Designing an antibody Fv against a halobacterial glyoxylate reductase

The target is glyoxylate reductase from Halobacteria, possibly a single domain of it: MRVLVTDPIADAGIERLRAAGHEVVTAYDAAGTALLDAVADADGLIVRSGTDVTEELFAAAPDLQIVGRAGIGVDNIDIDAATDHGVIVANAPEGTSAQLPNTPLE

The starting Fv, numbered sequentially along each chain (H: heavy, L: light, with target residues unprefixed): VH: EVQLLQSGAELVRPGALVKLSCKASGFSVTKLIIHWVKQRPEQGLEWFGWIFPAIGLTIYDPKFQGKASITADTSSNTAYLQLSSLTSEDTAVYYCAGSKKLFSPLEYWGQGTSVTVSS VL: DVLMTQTPLSLPVSLGDQASISCRSSQSLLLSKDNNILEWYLQKPGQSPKLLIYKASNRASGVPDRFSGSGSGTDFTLKISRVEAEDLGVYYCFQGLYYPNTFGGGTKLEIK

Backbone model:
């Protein structure tokens, strides 16, 4: 499971993801084409408020299955685009690795 | 080459419990959504749920929720279907099938496991 | 539940004939423009189902071009331009948009 983290989260959250067997890649300064390149191989994406998750991002990430937002709210995520690309959108409580965010599908 | 290999045939009594397995090979089960499909003798296909093993998320057809329990063990790369309180209505072939994402087709199919409930 | 109605239930053919199978859903299967979450599966005797068509009209890998899917919304058609012996079996349409996901009742393609 390859997880890209694009906004800073607590180090403990990163460590829990790795302890659960995920391959965690961090790209906190990625923007534009660098972000699109970083997400190309990702199975999961964890963001906070600092990364806009757009139709363009989903199109660049054919293998992406889930976007977790650390914290409350998903206003930086284009939910209609996520639906069109078959991507689950969930809250990521403190980056707990064994529990990538669970979300009711809507 | 993704393959789903299912456990062998089961002959069980009414009221018993059975746990069927679906092992992925050539691919991590965490990259799949694993669906379960029932086919009674000489009848059609009936979908009744899936699991996304990467996060443990499950969706059930409400008609099966008290009958079926869908789980996965990512360390063994295996999904499971547990059927409880078996009756003759549960005599069927049970398939597991894999899709890659939400709204993606059932691209990978197991060979099916025959469950026969007889008194 | 979304009802998937296939017609005919049985379709006897001679080899080389064109075959046409209809599937009608009780609700629209459009997720977005041109994106119908509708698939066709073939189950040959004694085998698991196999994917033929996804998104109403896209052939899965390895599926011969004599198979084609069409339709949108609630009305879908699977056509086989020249039936071969390996095409015999039961065809199912399937909707993956609404929970529970549902199959059609099946259409048995068989020799006259």
């Amino acid at each position: 499971m390859r997880v890209l983290v694009t906004d800073p989260i607590a180090d403990a959250g990163i460590e829990r993801l790795r302890a659960a067997g995920h391959e965690v890649v961090t790209a906190y300064d990625a923007a534009g084409t660098a972000l699109l390149d970083a997400v190309a191989d990702a199975d999961g994406l964890i963001v906070r408020s600092g990364t806009d998750v757009t139709e363009e991002l989903f199109a660049a990430a054919p293998d992406l299955q889930i976007v977790g937002r650390a914290g409350i709210g998903v206003d930086n995520i284009d939910i209609d685009a996520a639906t069109d690309h078959g991507v689950i959108v969930a809250n990521a409580p403190e980056g707990t690795s064994a529990q990538l965010p669970n979300t009711p599908l809507e | 080459e993704v393959q789903l290999l299912q456990s062998g045939a089961e002959l069980v009594r009414p009221g018993a419990l059975v746990k069927l397995s679906c092992k992925a090979s050539g691919f991590s089960v965490t990259k799949l959504i694993i669906h379960w499909v029932k086919q009674r003798p000489e009848q059609g296909l009936e979908w009744f749920g899936w699991i996304f093993p990467a996060i443990g998320l499950t969706i059930y057809d409400p008609k099966f929720q008290g009958k079926a329990s869908i789980t996965a063990d990512t360390s063994s790369n295996t999904a499971y279907l547990q059927l409880s309180s078996l009756t003759s209505e549960d005599t069927a072939v049970y398939y597991c099938a894999g899709s890659k994402k939400l709204f993606s087709p059932l691209e990978y199919w197991g060979q099916g496991t025959s469950v026969t409930v007889s008194s | 539940d979304v009802l998937m109605t296939q017609t005919p239930l049985s379709l006897p053919v001679s080899l080389g004939d064109q075959a046409s199978i209809s599937c009608r859903s009780s609700q629209s299967l459009l997720l977005s423009k041109d994106n119908n979450i509708l698939e066709w599966y073939l189950q040959k005797p004694g085998q698991s189902p196999k994917l033929l068509i996804y998104k109403a009209s896209n052939r899965a890998s390895g599926v011969p071009d004599r198979f084609s899917g069409s339709g949108s919304g609630t009305d879908f058609t699977l056509k086989i331009s020249r039936v071969e012996a390996e095409d015999l079996g039961v065809y199912y349409c399937f909707q993956g948009l609404y929970y529970p996901n549902t199959f059609g009742g099946g259409t048995k393609l068989e020799i006259k």

All structures and effects on binding described here are computed predictions, not measurements.

The first variant puts phenylalanine in place of H:Ile55 in CDR-H2 and lysine in place of H:Leu102 in CDR-H3, and is predicted to weaken binding. No reliable complex emerges. Originally, H:Ile55 rests on Ile66, while H:Leu102 lies against Gly86 and Ile88 and shares a backbone hydrogen bond with Gly86. Both isoleucines of the target sit in strands, forming a nonpolar surface that may suit a charged lysine poorly, though the phenylalanine could also be responsible.

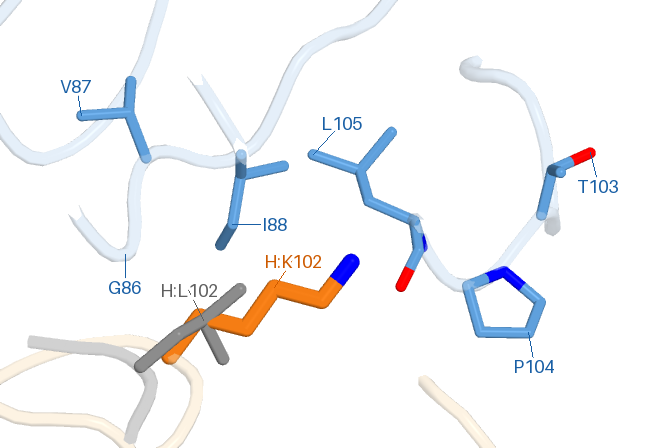
Lysine in place of H:Leu102 near Gly86, Val87 and Ile88, with the old side chain gray, the new one orange and target residues blue. Throughout, dashed lines are the polar contacts of just the one model drawn; a bond that most other predictions lack is treated as absent in the text.

Arginine in place of both H:Lys31 in CDR-H1 and H:Lys100 in CDR-H3 is predicted to strengthen binding, and this variant becomes the current lead. H:Arg31 keeps the lysine's salt bridge to Asp43 and adds packing on Met1, despite approaching the like-charged Arg2. H:Arg100 forms a new salt bridge to Asp43. Both positions retain backbone hydrogen bonds to Gln65, and H:Phe52 gains contact with Ile66. Arginine's reach and broad charged group plausibly help both residues engage the same aspartate.

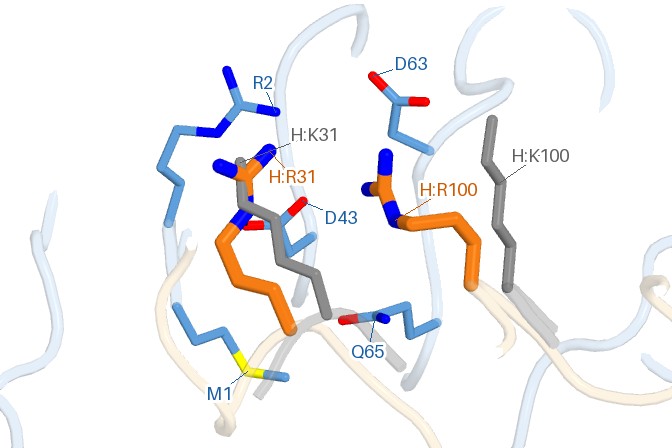
Arginines in place of H:Lys31 and H:Lys100, with Met1, Arg2, Asp43, Asp63 and Gln65.

Glutamine in place of H:Arg31, with asparagine in place of L:Ser32 in CDR-L1, is predicted to be severely damaging. The variant cannot be placed on the target with confidence. L:Ser32 only grazes Asp84 in the current lead, so the likelier cause is the neutral glutamine, which cannot form a salt bridge with Asp43.

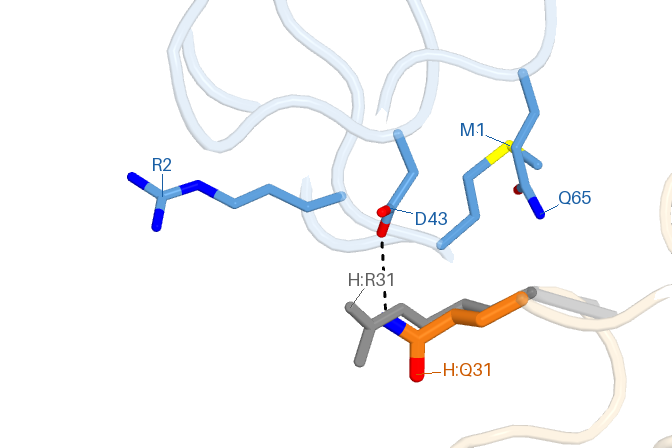
Glutamine in place of H:Arg31, with Met1, Arg2, Asp43 and Gln65.

With phenylalanine in place of H:Ile33 in CDR-H1 and isoleucine in place of H:Leu102, binding is predicted to strengthen greatly, and both edits are carried forward. H:Ile33 had no stable contact, whereas the larger ring reaches Ile88. H:Ile102 still packs against Gly86 and Ile88, although the backbone hydrogen bond to Gly86 is gone. Fuller nonpolar coverage of Ile88 is a reasonable explanation, but neither edit is tested alone.

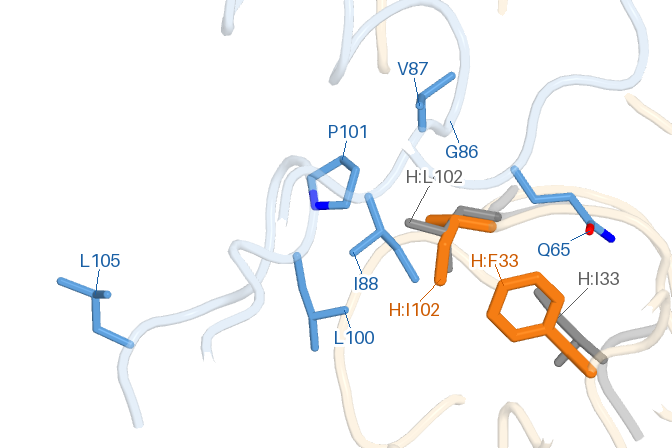
Isoleucine in place of H:Leu102 and phenylalanine in place of H:Ile33, with Gln65, Gly86, Ile88 and Pro101.

Next come isoleucine in place of H:Val29 in CDR-H1 and lysine in place of H:Arg31, a pair predicted to weaken binding. Position H:29 makes no lasting contact with either side chain. Lysine preserves the Asp43 salt bridge and the Gln65 hydrogen bond but gives up the packing on Met1 and Arg2 that arginine has in the current lead. This suggests that arginine contributes shape as well as charge.

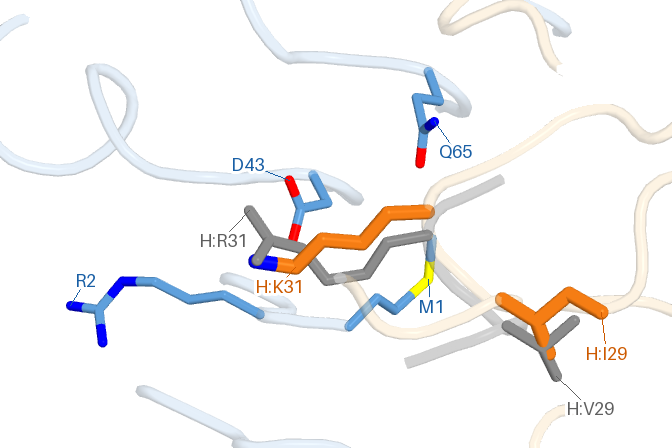
Lysine in place of H:Arg31 and isoleucine in place of H:Val29, with Met1, Arg2, Asp43 and Gln65.

A variant with tyrosine in place of H:Ser28 in CDR-H1 and tryptophan in place of H:Ile55 is predicted to be damaging. The tryptophan extends beyond Ile66 to Ile46 and Ala92, but the tyrosine loses serine's faint contact with Met1. Nearby, H:Thr30 loses its hydrogen bond to the Met1 backbone and its packing on His22. The added bulk may gain surface in one place at the cost of unseating CDR-H1.

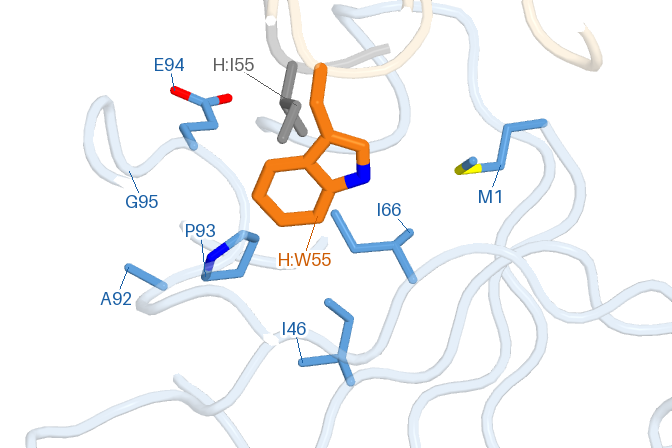
Tryptophan in place of H:Ile55, with Met1, Ile46, Ile66 and Ala92.

Glutamate in place of H:Arg31 and leucine in place of H:Ile55 are together predicted to weaken binding sharply. No dependable binding geometry is found. Leucine is a modest change of shape beside Ile66, whereas glutamate brings a negative charge to the position that pairs with Asp43. Repulsion there is the more plausible cause.

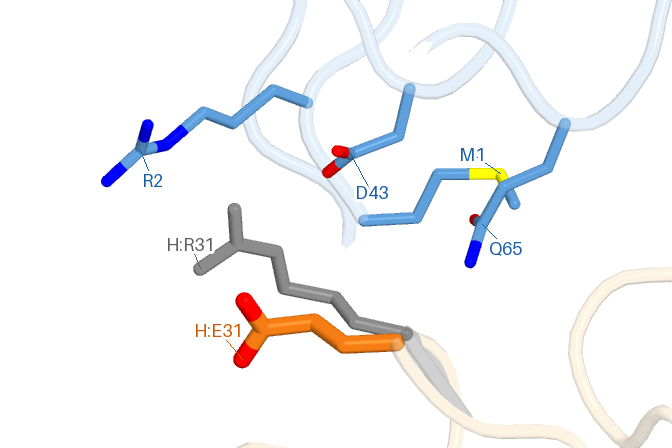
Glutamate in place of H:Arg31, overlaid on the earlier design's pose, with Met1, Arg2, Asp43 and Gln65.

Binding is also predicted to weaken with leucine in place of H:Arg31 and tyrosine in place of L:Ser32. Leucine lies against Met1 and Asp43 and keeps the backbone hydrogen bond to Gln65, but the salt bridge disappears, as do the contacts of H:Thr30. The tyrosine packs on Asp84, and L:Leu97 and L:Tyr98 now reach Asn102. The complex can therefore form without a charge at H:31, although the light-chain gains apparently do not repay the losses.

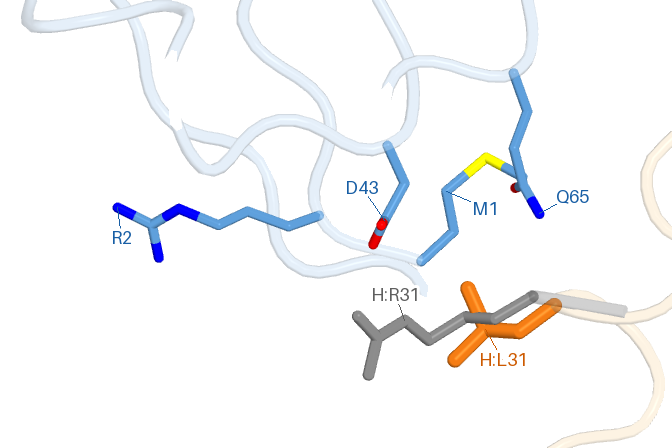
Leucine in place of H:Arg31, with Met1, Arg2, Asp43 and Gln65.

Within CDR-H3, methionine in place of H:Ser99 and tryptophan in place of H:Phe103 are predicted to be advantageous, giving a new current lead. H:Phe103 only skimmed Thr83, Gly86 and Pro101. Tryptophan packs against Gly86 and Pro101 and hydrogen-bonds to the backbone of the helical Thr83, probably through the ring NH that phenylalanine lacks. H:Lys101 also gains packing on Leu64. Position H:99 has no stable contact before or after, so the contacts point to tryptophan, though methionine could help by shaping the loop.

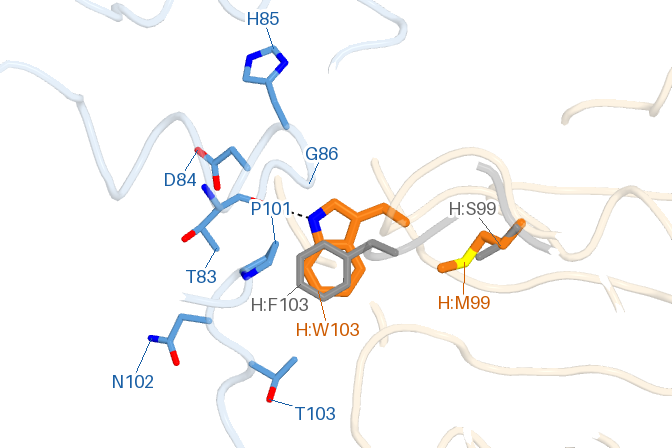
Tryptophan in place of H:Phe103 and methionine in place of H:Ser99, with Thr83, Gly86 and Pro101.

Histidine in place of H:Lys101 in CDR-H3, paired with tryptophan in place of L:Tyr98 in CDR-L3, is predicted to be highly damaging. The complex is no longer modelled reliably. L:Tyr98 has no lasting contact to lose, but H:Lys101 hydrogen-bonds to the backbones of Pro62, Leu64 and His85 and packs on Leu64 and Gly86. A flexible chain ending in an ammonium group suits such a cluster of backbone oxygens, and a shorter, largely neutral ring probably cannot reproduce it.

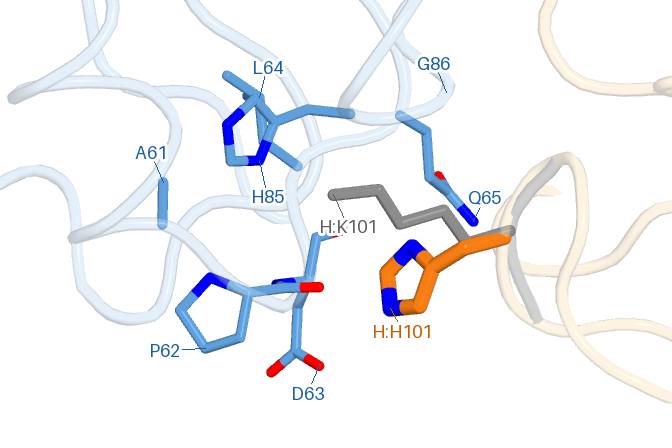
Histidine in place of H:Lys101, overlaid on the earlier design's pose, with Pro62, Leu64, His85 and Gly86.

In CDR-L3, phenylalanine in place of L:Leu97 and histidine in place of L:Tyr98 are predicted to be tolerated, leaving binding about the same. Neither original residue holds the target. The phenylalanine packs on Asn102 and makes a backbone hydrogen bond to it, and the histidine brushes the same residue, while H:Phe52 loses contact with Met1. These changes may offset each other, and the current lead stays.

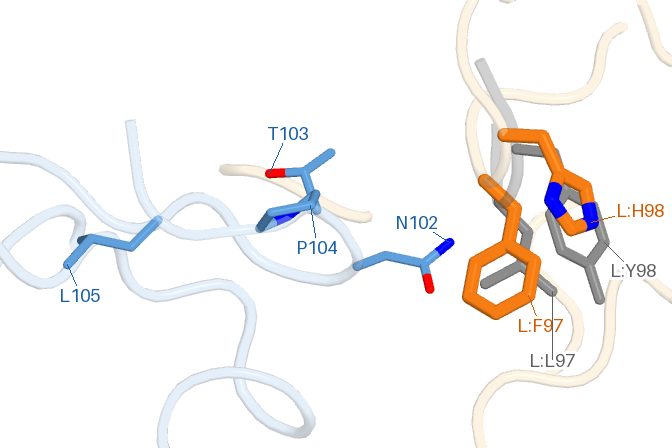
Phenylalanine in place of L:Leu97 and histidine in place of L:Tyr98, with Asn102, Thr103, Pro104 and Leu105.

Tyrosine in place of H:Arg31, combined with leucine in place of H:Phe52 in CDR-H2, is predicted to weaken binding greatly. No credible complex results. Tyrosine removes a charge partner for Asp43, and leucine removes a ring that spans Met1, Gln65, Ile66 and Ile88. Either loss could matter, and their shares cannot be separated.

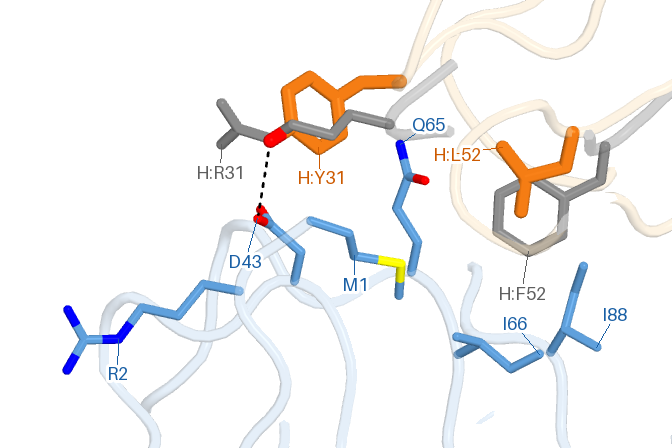
Tyrosine in place of H:Arg31 and leucine in place of H:Phe52, with Met1, Asp43, Gln65, Ile66 and Ile88.

Lysine in place of H:Arg100 with asparagine in place of H:Lys101 is predicted to be very damaging, and the variant's position on the target is left uncertain. In the current lead, H:Arg100 pairs with Asp43, packs on Asp63 and hydrogen-bonds to Gln65. The starting design forms a complex with lysine there, so suspicion falls mainly on the asparagine, which is neutral and probably too short to bridge Pro62, Leu64 and His85.

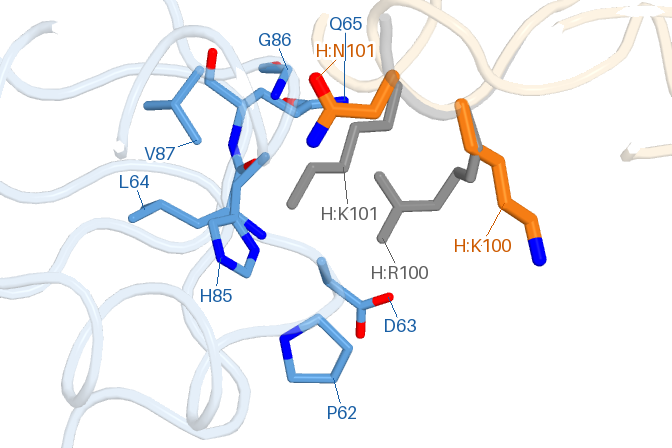
Asparagine in place of H:Lys101 and lysine in place of H:Arg100, overlaid on the earlier design's pose, with Pro62, Asp63, Leu64, Gln65 and His85.

Another variant has lysine in place of H:Arg31 and methionine in place of L:Tyr99 in CDR-L3, and is predicted to weaken binding. Here lysine keeps Met1, Asp43 and Gln65 but loses Arg2, while methionine drops the tyrosine's packing on Thr103. H:Arg100 also loses its salt bridge, and H:Phe52 leaves Met1. The result again fits a preference for arginine at H:31, although the light-chain edit may contribute.

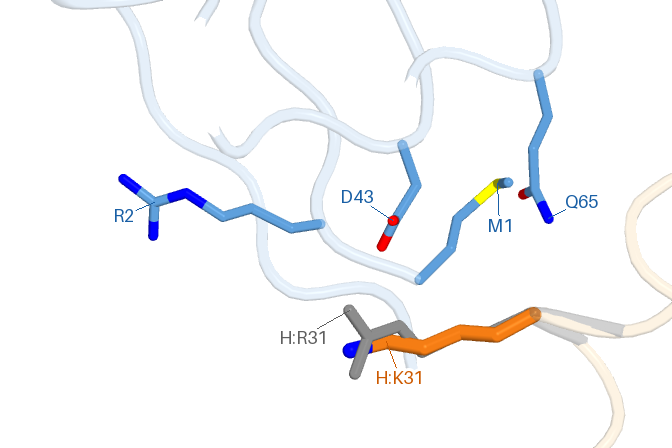
Lysine in place of H:Arg31, with Met1, Arg2, Asp43 and Gln65.

Placing lysine at H:Thr30 in CDR-H1 and methionine in place of H:Ile102 is predicted to be damaging. The lysine trades threonine's hold on Met1 and His22 for a hydrogen bond to the Ala20 backbone, and H:Arg31 slips off Arg2. Methionine retains Gly86 and Pro101 but loses Ile88, suggesting that a compact, branched side chain fits that surface better.

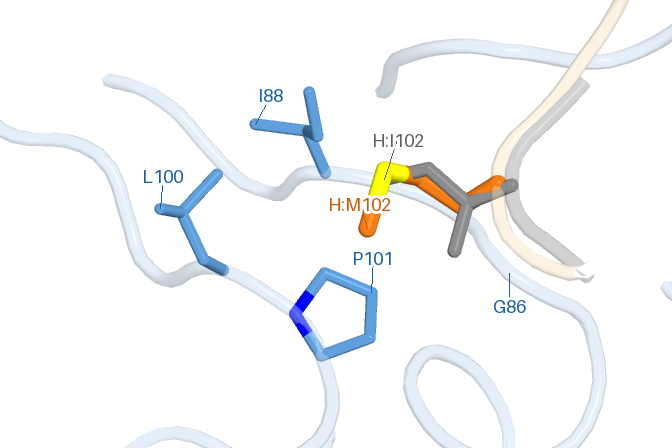
Methionine in place of H:Ile102, with Gly86, Ile88, Leu100 and Pro101.

With aspartate in place of H:Phe33 and valine in place of H:Ile59 in CDR-H2, binding is predicted to weaken drastically. Aspartate loses the ring's packing on Gln65 and Ile88, and the shorter valine no longer reaches Leu100. The Fv shifts on the target, H:Arg100 loses its bonds to Asp43 and Gln65, and H:Arg31 leaves Arg2. These nonpolar contacts seem to help keep the polar ones aligned.

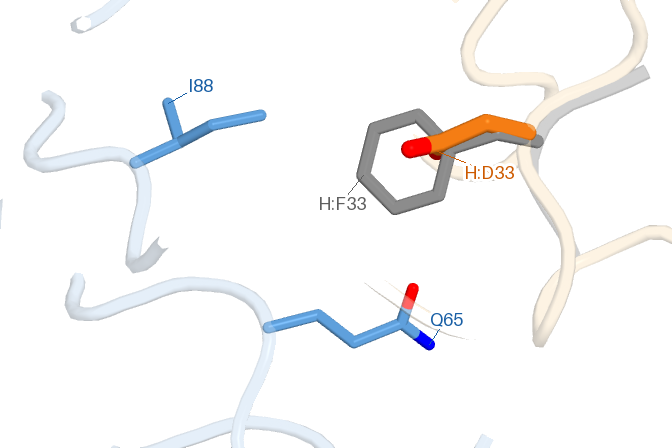
Aspartate in place of H:Phe33, with Gln65 and Ile88.

The best design overall carries H:Arg31, H:Phe33, H:Met99, H:Arg100, H:Ile102 and H:Trp103, with the light chain unchanged. Its interface is modelled with confidence, and it is predicted to bind far more strongly than the start: VH: EVQLLQSGAELVRPGALVKLSCKASGFSVTRLFIHWVKQRPEQGLEWFGWIFPAIGLTIYDPKFQGKASITADTSSNTAYLQLSSLTSEDTAVYYCAGMRKIWSPLEYWGQGTSVTVSS VL: DVLMTQTPLSLPVSLGDQASISCRSSQSLLLSKDNNILEWYLQKPGQSPKLLIYKASNRASGVPDRFSGSGSGTDFTLKISRVEAEDLGVYYCFQGLYYPNTFGGGTKLEIK

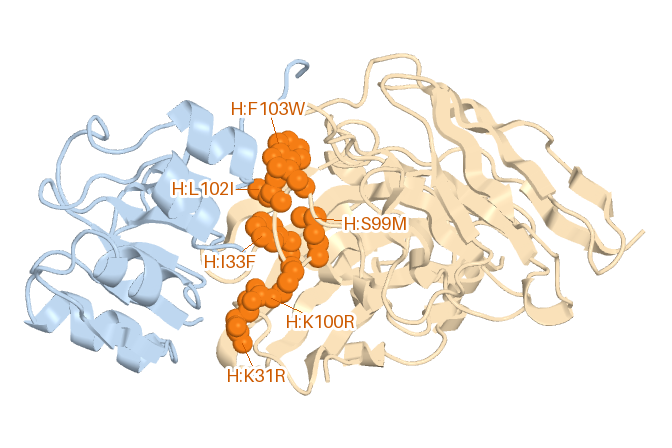
The final complex, with the target pale blue, the binder pale orange and side chains that differ from the start as orange spheres.

The predictions favor an interface carried by the heavy chain. Its polar core needs arginines at H:31 and H:100 to share Asp43, and lysine at H:101 to meet the backbones of Pro62, Leu64 and His85. Beside that core, the target's Ile66 and Ile88 are best covered by aromatic rings at H:33 and H:52 and branched nonpolar residues at H:55 and H:102. Tryptophan at H:103 suits Gly86, Pro101 and the Thr83 backbone. At the margins, the predictions favor keeping H:Thr30 on Met1 and His22, H:Trp50, H:Leu57 and H:Ile59 on Leu100, and L:Tyr99 on Thr103.

They argue against neutral or acidic residues at H:31, shorter replacements for H:Lys101, charged side chains facing Ile88, and added bulk that displaces CDR-H1. Extra light-chain contacts with Asp84 or Asn102 bring no net predicted gain in these variants. Because every variant pairs its edits, each preference for an individual residue remains an inference.